Nanobody design against a catechol 2,3-dioxygenase-like enzyme

The starting design was a 114-residue nanobody that sat with all three CDRs against strands and loops of its target, a catechol 2,3-dioxygenase-like lactoylglutathione lyase family enzyme. All structures and outcomes here were computed, not measured in experiments. Residues are numbered sequentially along each chain, not by an antibody scheme.

Target sequence: MIDHVILTVSSFERSVAFYTQAFGPLGITMAMNFEGQDGHPDLKGFGDGKTIFFWLKEGKSNPDGMHIGFVAEDHGQVDAFYKAALEAGAQMIYEPRIFPEYYPGYYAAWVLDPDGYELELVHKS

Starting design: QVQLVESGGGLVQAGGSLRLSCAASGSDFRIYAMGWYRQAPGKQRELVAAILSFGYTNYADSVKGRFTLSRDNAKNTVYLQMNSLKPEDTAVYYCNVVTYPDYWGQGTQVTVSS

Modelled complex:
């Protein structure tokens, strides 16, 4: 289990707006503005109403080779994530579909965030 | 269900120190962002210090340099070390999770005499 992720984004305003909308179908919301002190960075935290586990840091983005897959509860959540992410300005990589090259129960969608980070939502049946 | 119990308050002279404790039972609160809040009579509750699940801390400007927040994972406890106390620090102090704090305990009273 991953405790947390910190993603370096080039603009807090742009990326907070993007993730606020894209994460809506996952029930993940903006939960904390952390003002950095004592050498710690400012962070924007997203959580599920229990813990805060997806954090943004503002700086030089580094998307090359980064890929983050999120668990979807069903196909509908994959579809809703894809729609919300594109409406928020994501670049499409794969629209929601079965990926038979992995196996027949692999249903996913794949986008780039505003800095080019690959985001995937996947339901496995 | 998690229970949070504040303790360590009391009466202290200006310039003195106190250490508040926040003990949790019922769950491992190490996974939460935790905060200390205070509420003076007739004022809104304010966050004075926060500690993230991965250990980063921040402080309200009014207490920075004087208050130190820490956690003891073995005891499931968060501490607020308050130094150089001022009469303006007089309040009931509460601990809680930072996200969605829907329930508040009794708190612990801190009174700083001039």
């Amino acid at each position: 289990m991953i405790d947390h992720v910190i993603l370096t984004v080039s603009s807090f305003e742009r990326s907070v707006a993007f993730y606020t909308q894209a994460f809506g179908p996952l029930g993940i919301t903006m939960a904390m503005n952390f003002e950095g002190q004592d050498g710690h960075p400012d962070l924007k935290g997203f959580g599920d109403g229990k813990t805060i586990f997806f954090w943004l840091k503002e700086g030089k983005s580094n998307p090359d080779g980064m890929h983050i897959g999120f668990v979807a509860e069903d196909h509908g959540q994959v579809d809703a994530f894809y729609k919300a992410a594109l409406e928020a300005g994501a670049q499409m990589i794969y629209e929601p579909r079965i990926f038979p090259e992995y196996y027949p129960g692999y249903y996913a969608a794949w986008v780039l965030d505003p800095d080019g980070y690959e985001l995937e939502l996947v339901h496995k049946s | 269900q998690v229970q949070l119990v504040e303790s360590g308050g009391g009466l202290v002279q200006a310039g003195g120190s106190l250490r508040l404790s926040c003990a949790a039972s019922g769950s491992d609160f190490r996974i939460y962002a935790m905060g200390w809040y205070r509420q003076a009579p007739g004022k809104q509750r304010e966050l004075v210090a926060a500690i993230l699940s991965f250990g980063y801390t921040n402080y309200a400007d009014s207490v920075k340099g004087r208050f130190t927040l820490s956690r003891d994972n073995a005891k499931n406890t968060v501490y607020l070390q308050m130094n150089s106390l001022k009469p303006e620090d007089t309040a009931v102090y509460y601990c809680n999770v930072v996200t969605y704090p829907d329930y508040w305990g009794q708190g612990t009273q801190v009174t700083v005499s001039s």

The binder's CDR2 laid Leu52, Phe54 and Tyr56 over a largely hydrophobic surface formed by the target's strand residues Ile6, Met32, Phe34, Leu43 and Trp55. Binder Asn58, Tyr59 and framework Lys64 met the target loop around Gln37. Ile31 and Tyr32 of CDR1 rested on another target loop, around Thr51, while Val98, Thr99 and Tyr100 of CDR3 lay between that loop and the target segment from Thr29 to Met32.

Design 1 introduced Thr99Leu in CDR3, and the binder was predicted to hold the target more loosely. Threonine had fitted against target Ala31 and Ile52. The variant could not be placed reliably, so it was unclear whether the extra bulk or the missing hydroxyl mattered.

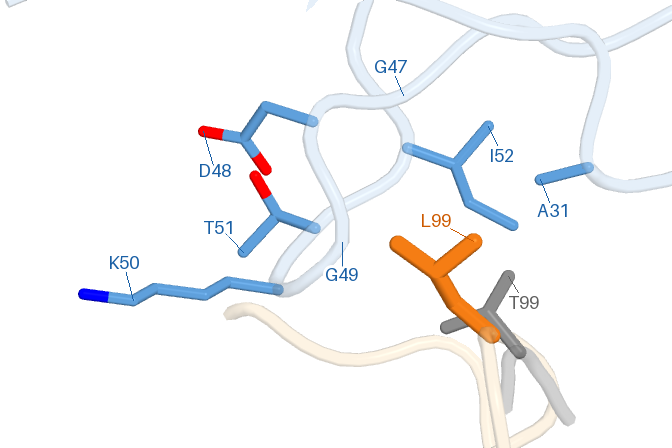
Thr99Leu near target Ala31 and Ile52, with the old side chain gray, the new one orange and target residues blue. Each close-up shows one of several predicted models, with close polar atoms joined by dashes; a bond that most other predictions lack is treated as absent in the text.

Design 2 made Phe54Leu and Tyr59Val in the starting design, and the predicted outcome was a large loss of affinity. Phe54 had nestled among target His4, Ile6, Leu43 and Trp55, while Tyr59 hydrogen-bonded to target Gln37 through its backbone. No dependable pose emerged. Losing the well-surrounded ring at 54 seemed the likelier cause, though the mutations were not separated.

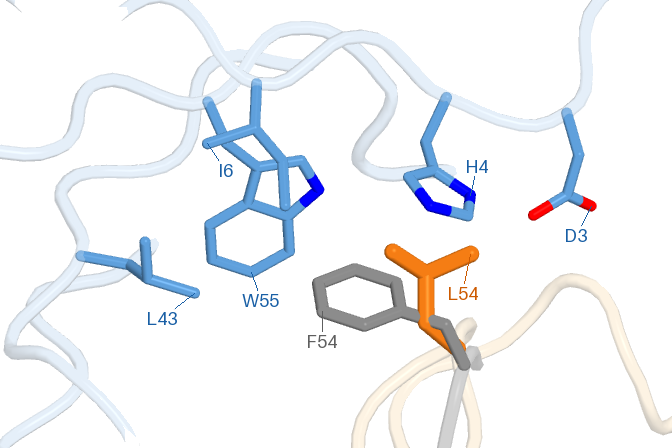
Phe54Leu laid onto the earlier pose, among target His4, Ile6, Leu43 and Trp55.

For design 3, with Phe54Met and Tyr59Glu, modelled binding deteriorated sharply. Methionine is hydrophobic but flexible, and may have been a poor substitute for a flat ring beside target His4 and Trp55. The new charge at 59 could also have contributed, and the complex was too uncertain to tell.

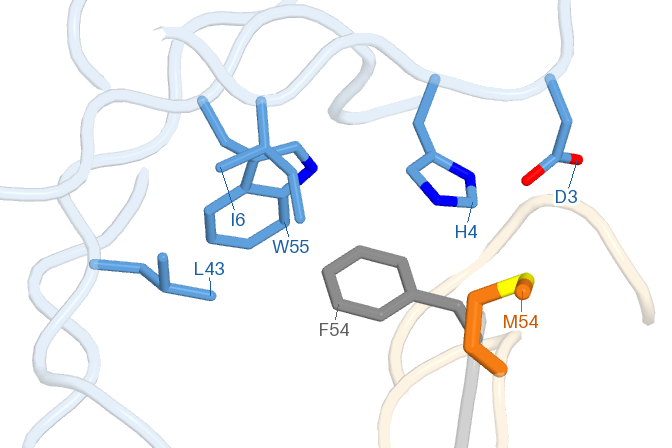
Phe54Met superimposed on the earlier pose, with target His4, Ile6, Leu43 and Trp55.

Design 4 carried Phe54Leu and Asn58Gly; computed binding was greatly diminished. Besides the loss of the ring at 54, glycine removed a side chain that had lain against target Phe34 and Gln37, at a position that hydrogen-bonded to the backbone of target Glu35. No trustworthy pose resulted, and the starting design remained the best so far.

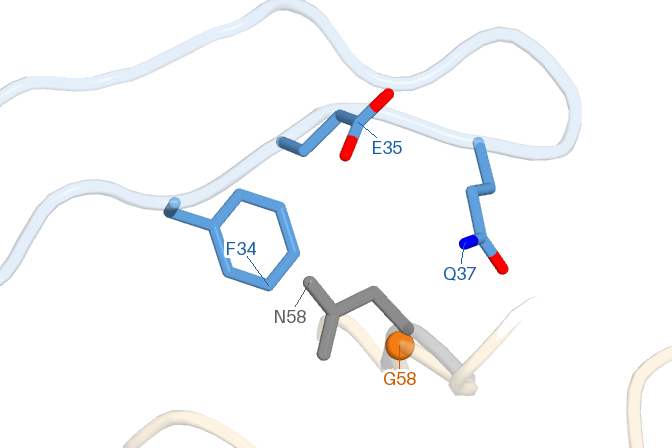
Asn58Gly laid onto the earlier pose, beside target Phe34, Glu35 and Gln37.

With Tyr56Trp in place, design 5 was expected to bind better. Tryptophan met the same target residues as tyrosine, Phe34, His40, Pro41 and Leu43, and its larger ring system probably covered them more fully. Elsewhere, binder Ser53 gained a hydrogen bond to target Asp3, and binder Tyr100 lost one to target Thr29. The mutation was carried forward.

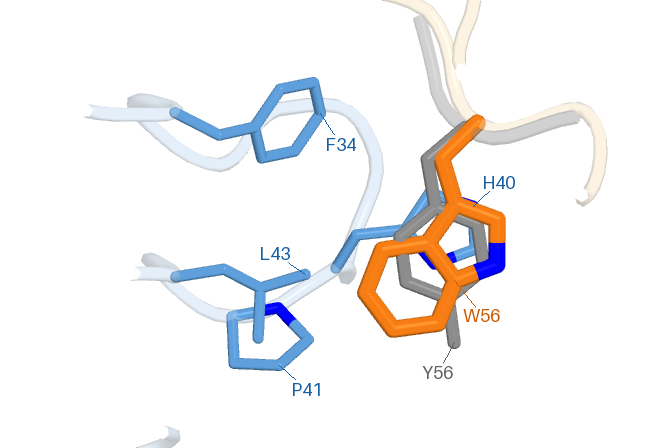
Tyr56Trp against target Phe34, His40, Pro41 and Leu43.

The prediction for design 6, Phe54Glu, came to much poorer binding. Although the variant had no reliable pose, this single mutation showed that position 54 mattered in its own right. A carboxylate would presumably pay heavily for leaving water to sit among target Ile6, Leu43 and Trp55.

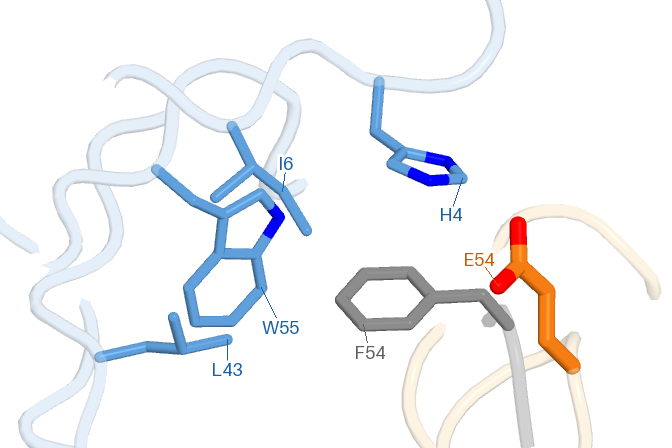
Phe54Glu superimposed on the earlier pose, among target His4, Ile6, Leu43 and Trp55.

Once Ala33Val and Tyr59Phe were introduced in design 7, the binder was predicted to hold the target more tightly. In CDR1, Ala33 had only grazed target Ile52, whereas valine settled against Met32, Ile52 and Trp55. Binder Phe59 kept the backbone hydrogen bond to target Gln37. The contacts suggested that valine filled a hydrophobic gap, but neither mutation was tested alone. Both were kept.

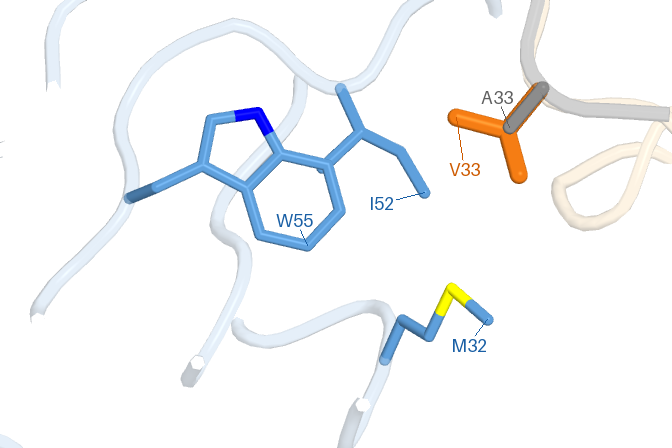
Ala33Val beside target Met32, Ile52 and Trp55.

Design 8 combined Tyr32Leu and Val33Met, and the predicted outcome was a large loss of affinity. Tyr32 had leaned on target Lys50 and Thr51, but leucine found no lasting contact. Met33 still reached target Met32 and Trp55 but lost Ile52. Binder Thr99 gave up hydrogen bonds to the backbone of target Gly49 and Lys50, suggesting a weaker hold on that loop even though binder Tyr100 gained contact with Gly49.

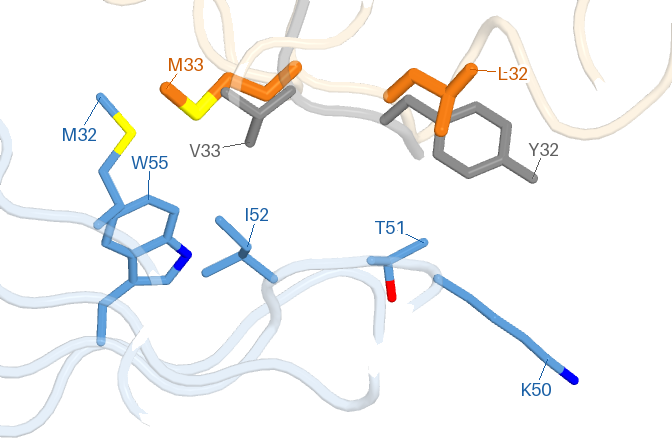
Tyr32Leu and Val33Met with target Met32, Lys50, Thr51, Ile52 and Trp55.

For design 9, with Tyr32Gln and Leu52Ile, modelled binding deteriorated. Glutamine only brushed target Asp3 and Thr51, while isoleucine kept leucine's contacts with target Met32, Phe34 and Trp55. Binder Ile31 came away from target Thr51, and binder Val33 from target Met32 and Trp55, although binder Val98 gained target Ile52. Either mutation may have unseated CDR1.

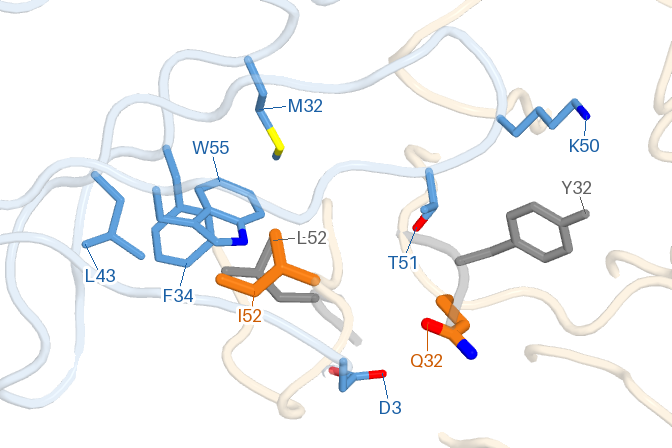
Tyr32Gln and Leu52Ile near target Met32, Phe34, Lys50, Thr51 and Trp55.

Design 10 carried Ile31Gln and Trp56Ile; computed binding was diminished. Ile31 had rested on target Thr51, which glutamine scarcely reached. Isoleucine at 56 kept target Phe34 and His40 but lost Pro41 and Leu43, and the bond from binder Ser53 to target Asp3 disappeared. Thinner packing at both sites was a plausible cause.

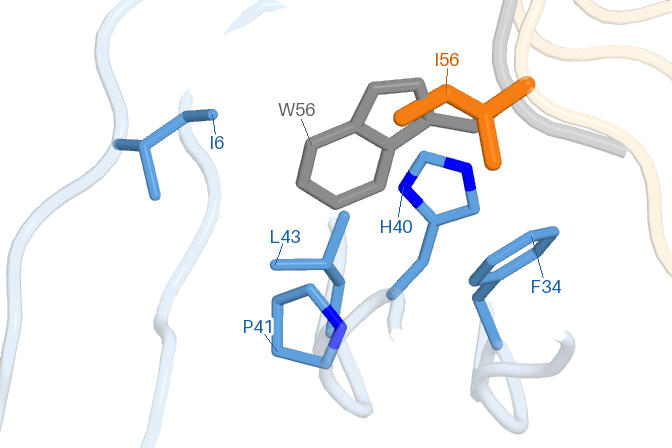
Trp56Ile beside target Phe34, His40, Pro41 and Leu43.

With Ala50Leu and Tyr100Glu in place, design 11 was expected to bind better. Ala50 of CDR2 had hardly reached target Met32, whereas leucine lay against both Met32 and Phe34, and binder Leu52 gave up its own Met32 contact. Tyr100 by then only skimmed target Gly49 and Lys50, and glutamate made no stable contact. Added hydrophobic packing was the more visible explanation, though not an isolated one. This became the best design so far.

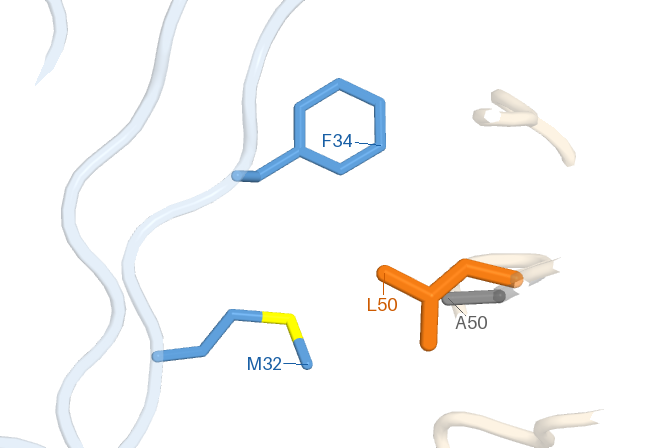
Ala50Leu against target Met32 and Phe34.

The prediction for design 12, Trp56Leu, came to poorer binding. Like isoleucine, leucine met target Phe34 and His40 but fell short of Pro41 and Leu43. With no other mutation involved, this suggested that the patch needed a broad side chain as well as a hydrophobic one.

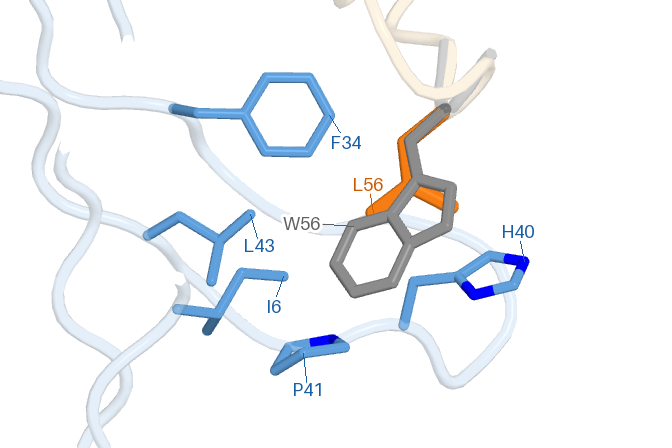
Trp56Leu with target Phe34, His40, Pro41 and Leu43.

Once Trp56Tyr restored the original residue in design 13, the binder was predicted to hold the target more loosely. Tyrosine touched the same target residues as tryptophan, but binder Ser53 lost its hydrogen bond to target Asp3, mirroring design 5. That bond was unlikely to be tryptophan's whole advantage, since leucine had fared worse without losing it.

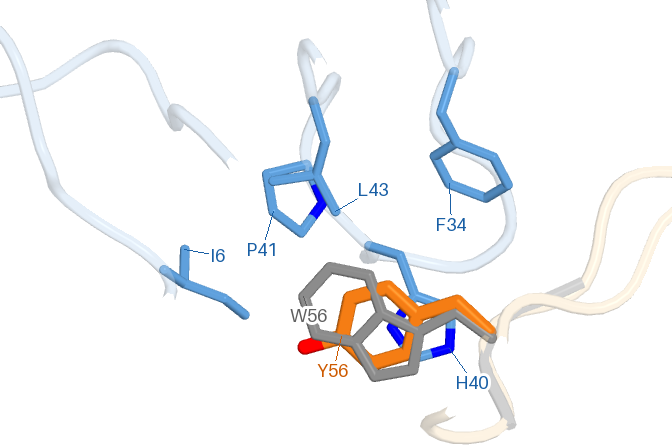
Trp56Tyr against target Phe34, His40, Pro41 and Leu43.

Design 14 paired Asn58Ala with Phe59Leu, and the predicted outcome was a loss of affinity. Alanine stayed against target Phe34 and Gln37 but lacked asparagine's hydrogen bond to the Glu35 backbone. Leu59 retained the bond to target Gln37, which needs only the binder's main chain. The missing amide offered an explanation, though the lost ring at 59 could have counted too.

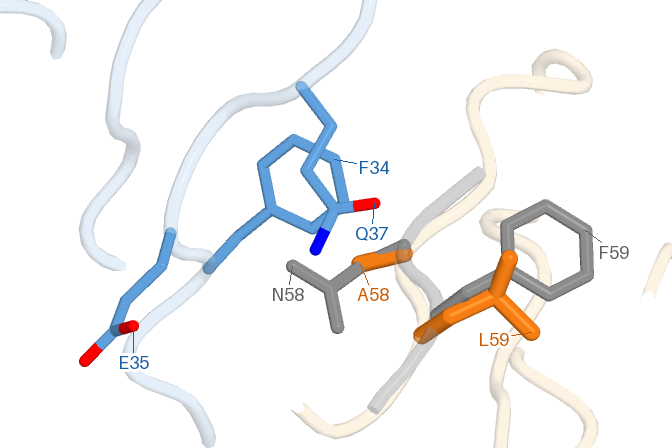
Asn58Ala and Phe59Leu beside target Phe34, Glu35 and Gln37.

For design 15, with Trp56Phe and Asn58Ser, modelled binding deteriorated sharply. Both new residues kept their predecessors' packing partners, but the shorter serine made no bond to the backbone of target Glu35, and binder Ser53 lost target Asp3. A smaller ring and weaker polar anchoring may have compounded each other.

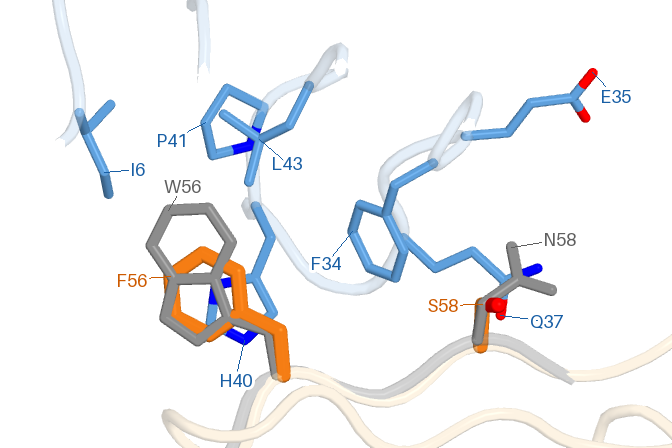
Trp56Phe and Asn58Ser with target Phe34, Glu35, Gln37, His40, Pro41 and Leu43.

Design 16 carried Trp56Phe and Thr57Trp; computed binding was diminished. Phenylalanine again kept the target neighbors of position 56. Thr57 had only skirted target Phe34, Gln37 and Asp38, and tryptophan added just a glancing touch on His40. Binder Val33 lost target Met32 and binder Ser53 lost target Asp3, so bulk at 57 apparently could not replace bulk at 56.

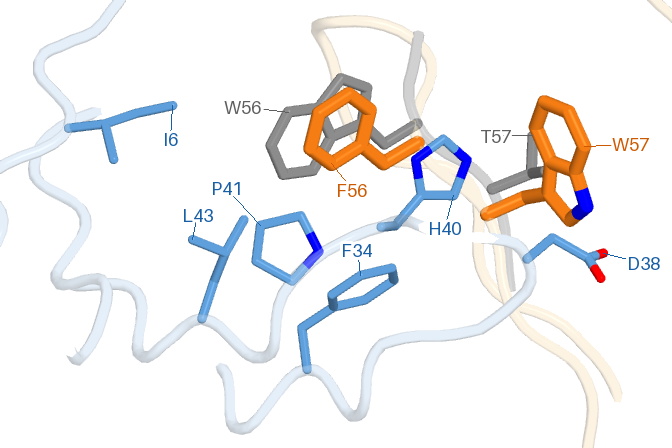
Trp56Phe and Thr57Trp near target Phe34, Asp38, His40, Pro41 and Leu43.

With Leu50Val and Phe54Gln in place, design 17 was expected to bind far worse. Valine shortened the side chain that had reached target Met32 and Phe34, and glutamine put a polar amide where a ring had met target Ile6, Leu43 and Trp55. As with every replacement of Phe54, no convincing pose was found, and valine's share of the loss remained unknown.

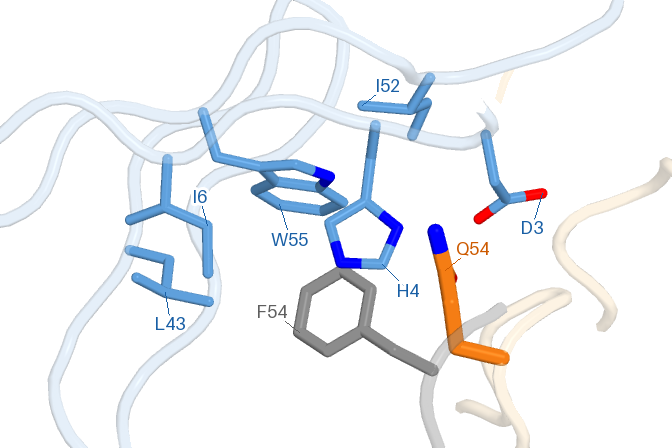
Phe54Gln among target His4, Ile6, Leu43 and Trp55.

The prediction for design 18, Asn58Arg with Thr99Gln, came to poorer binding. Arginine kept asparagine's contacts and added a salt bridge to target Glu35 and a hydrogen bond to the Gly36 backbone. Gln99 retained target Gly49 and Ile52 and reached Ala31 and Gly47, but lost threonine's packing and hydrogen bond at Lys50. That loss may have outweighed arginine's gains, but the contacts alone did not explain the result.

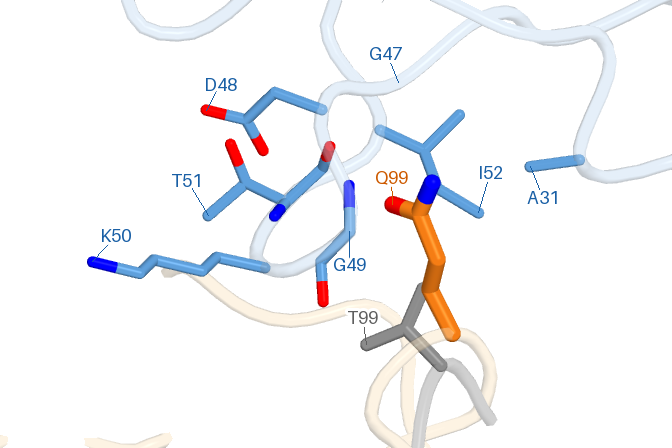
Thr99Gln beside target Ala31, Gly47, Gly49, Lys50 and Ile52.

The best design overall was design 11, carrying Ala33Val, Ala50Leu, Tyr56Trp, Tyr59Phe and Tyr100Glu. It was predicted to bind far better than the start, and its interface was modelled with moderate confidence.

Final design: QVQLVESGGGLVQAGGSLRLSCAASGSDFRIYVMGWYRQAPGKQRELVALILSFGWTNFADSVKGRFTLSRDNAKNTVYLQMNSLKPEDTAVYYCNVVTEPDYWGQGTQVTVSS

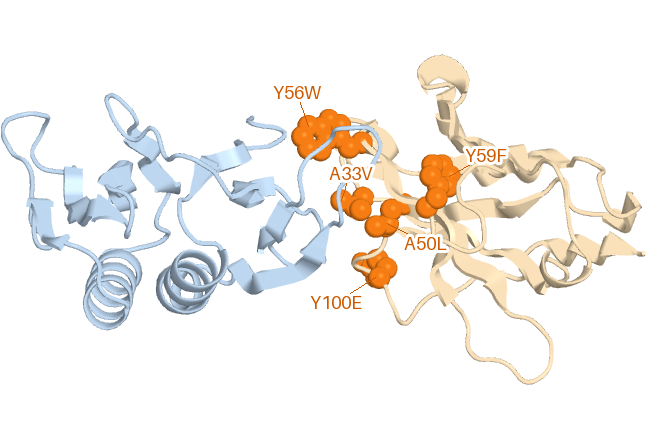
The final complex, with the target pale blue, the binder pale orange and side chains that differ from the start as orange spheres.

Against this target, the predictions favored a hydrophobic CDR2 built around two aromatic residues: Phe54 among target His4, Ile6, Leu43 and Trp55, and Trp56 across target Phe34, His40, Pro41 and Leu43. Beside target Met32 they favored the aliphatic Val33 and Leu50 over alanine, though each arrived with a second mutation. Around this core, the preferred binder kept Tyr32 against target Lys50 and Thr51, and small polar residues for hydrogen bonds: Ser53 to target Asp3, and Asn58 and Thr99 to the target backbone at Glu35 and Lys50, respectively. Binder position 59 accepted phenylalanine and position 100 glutamate. The predictions argued against replacing Phe54, shrinking Trp56 or enlarging Thr99 and, on the evidence of paired mutations only, against giving up Tyr32 or Asn58.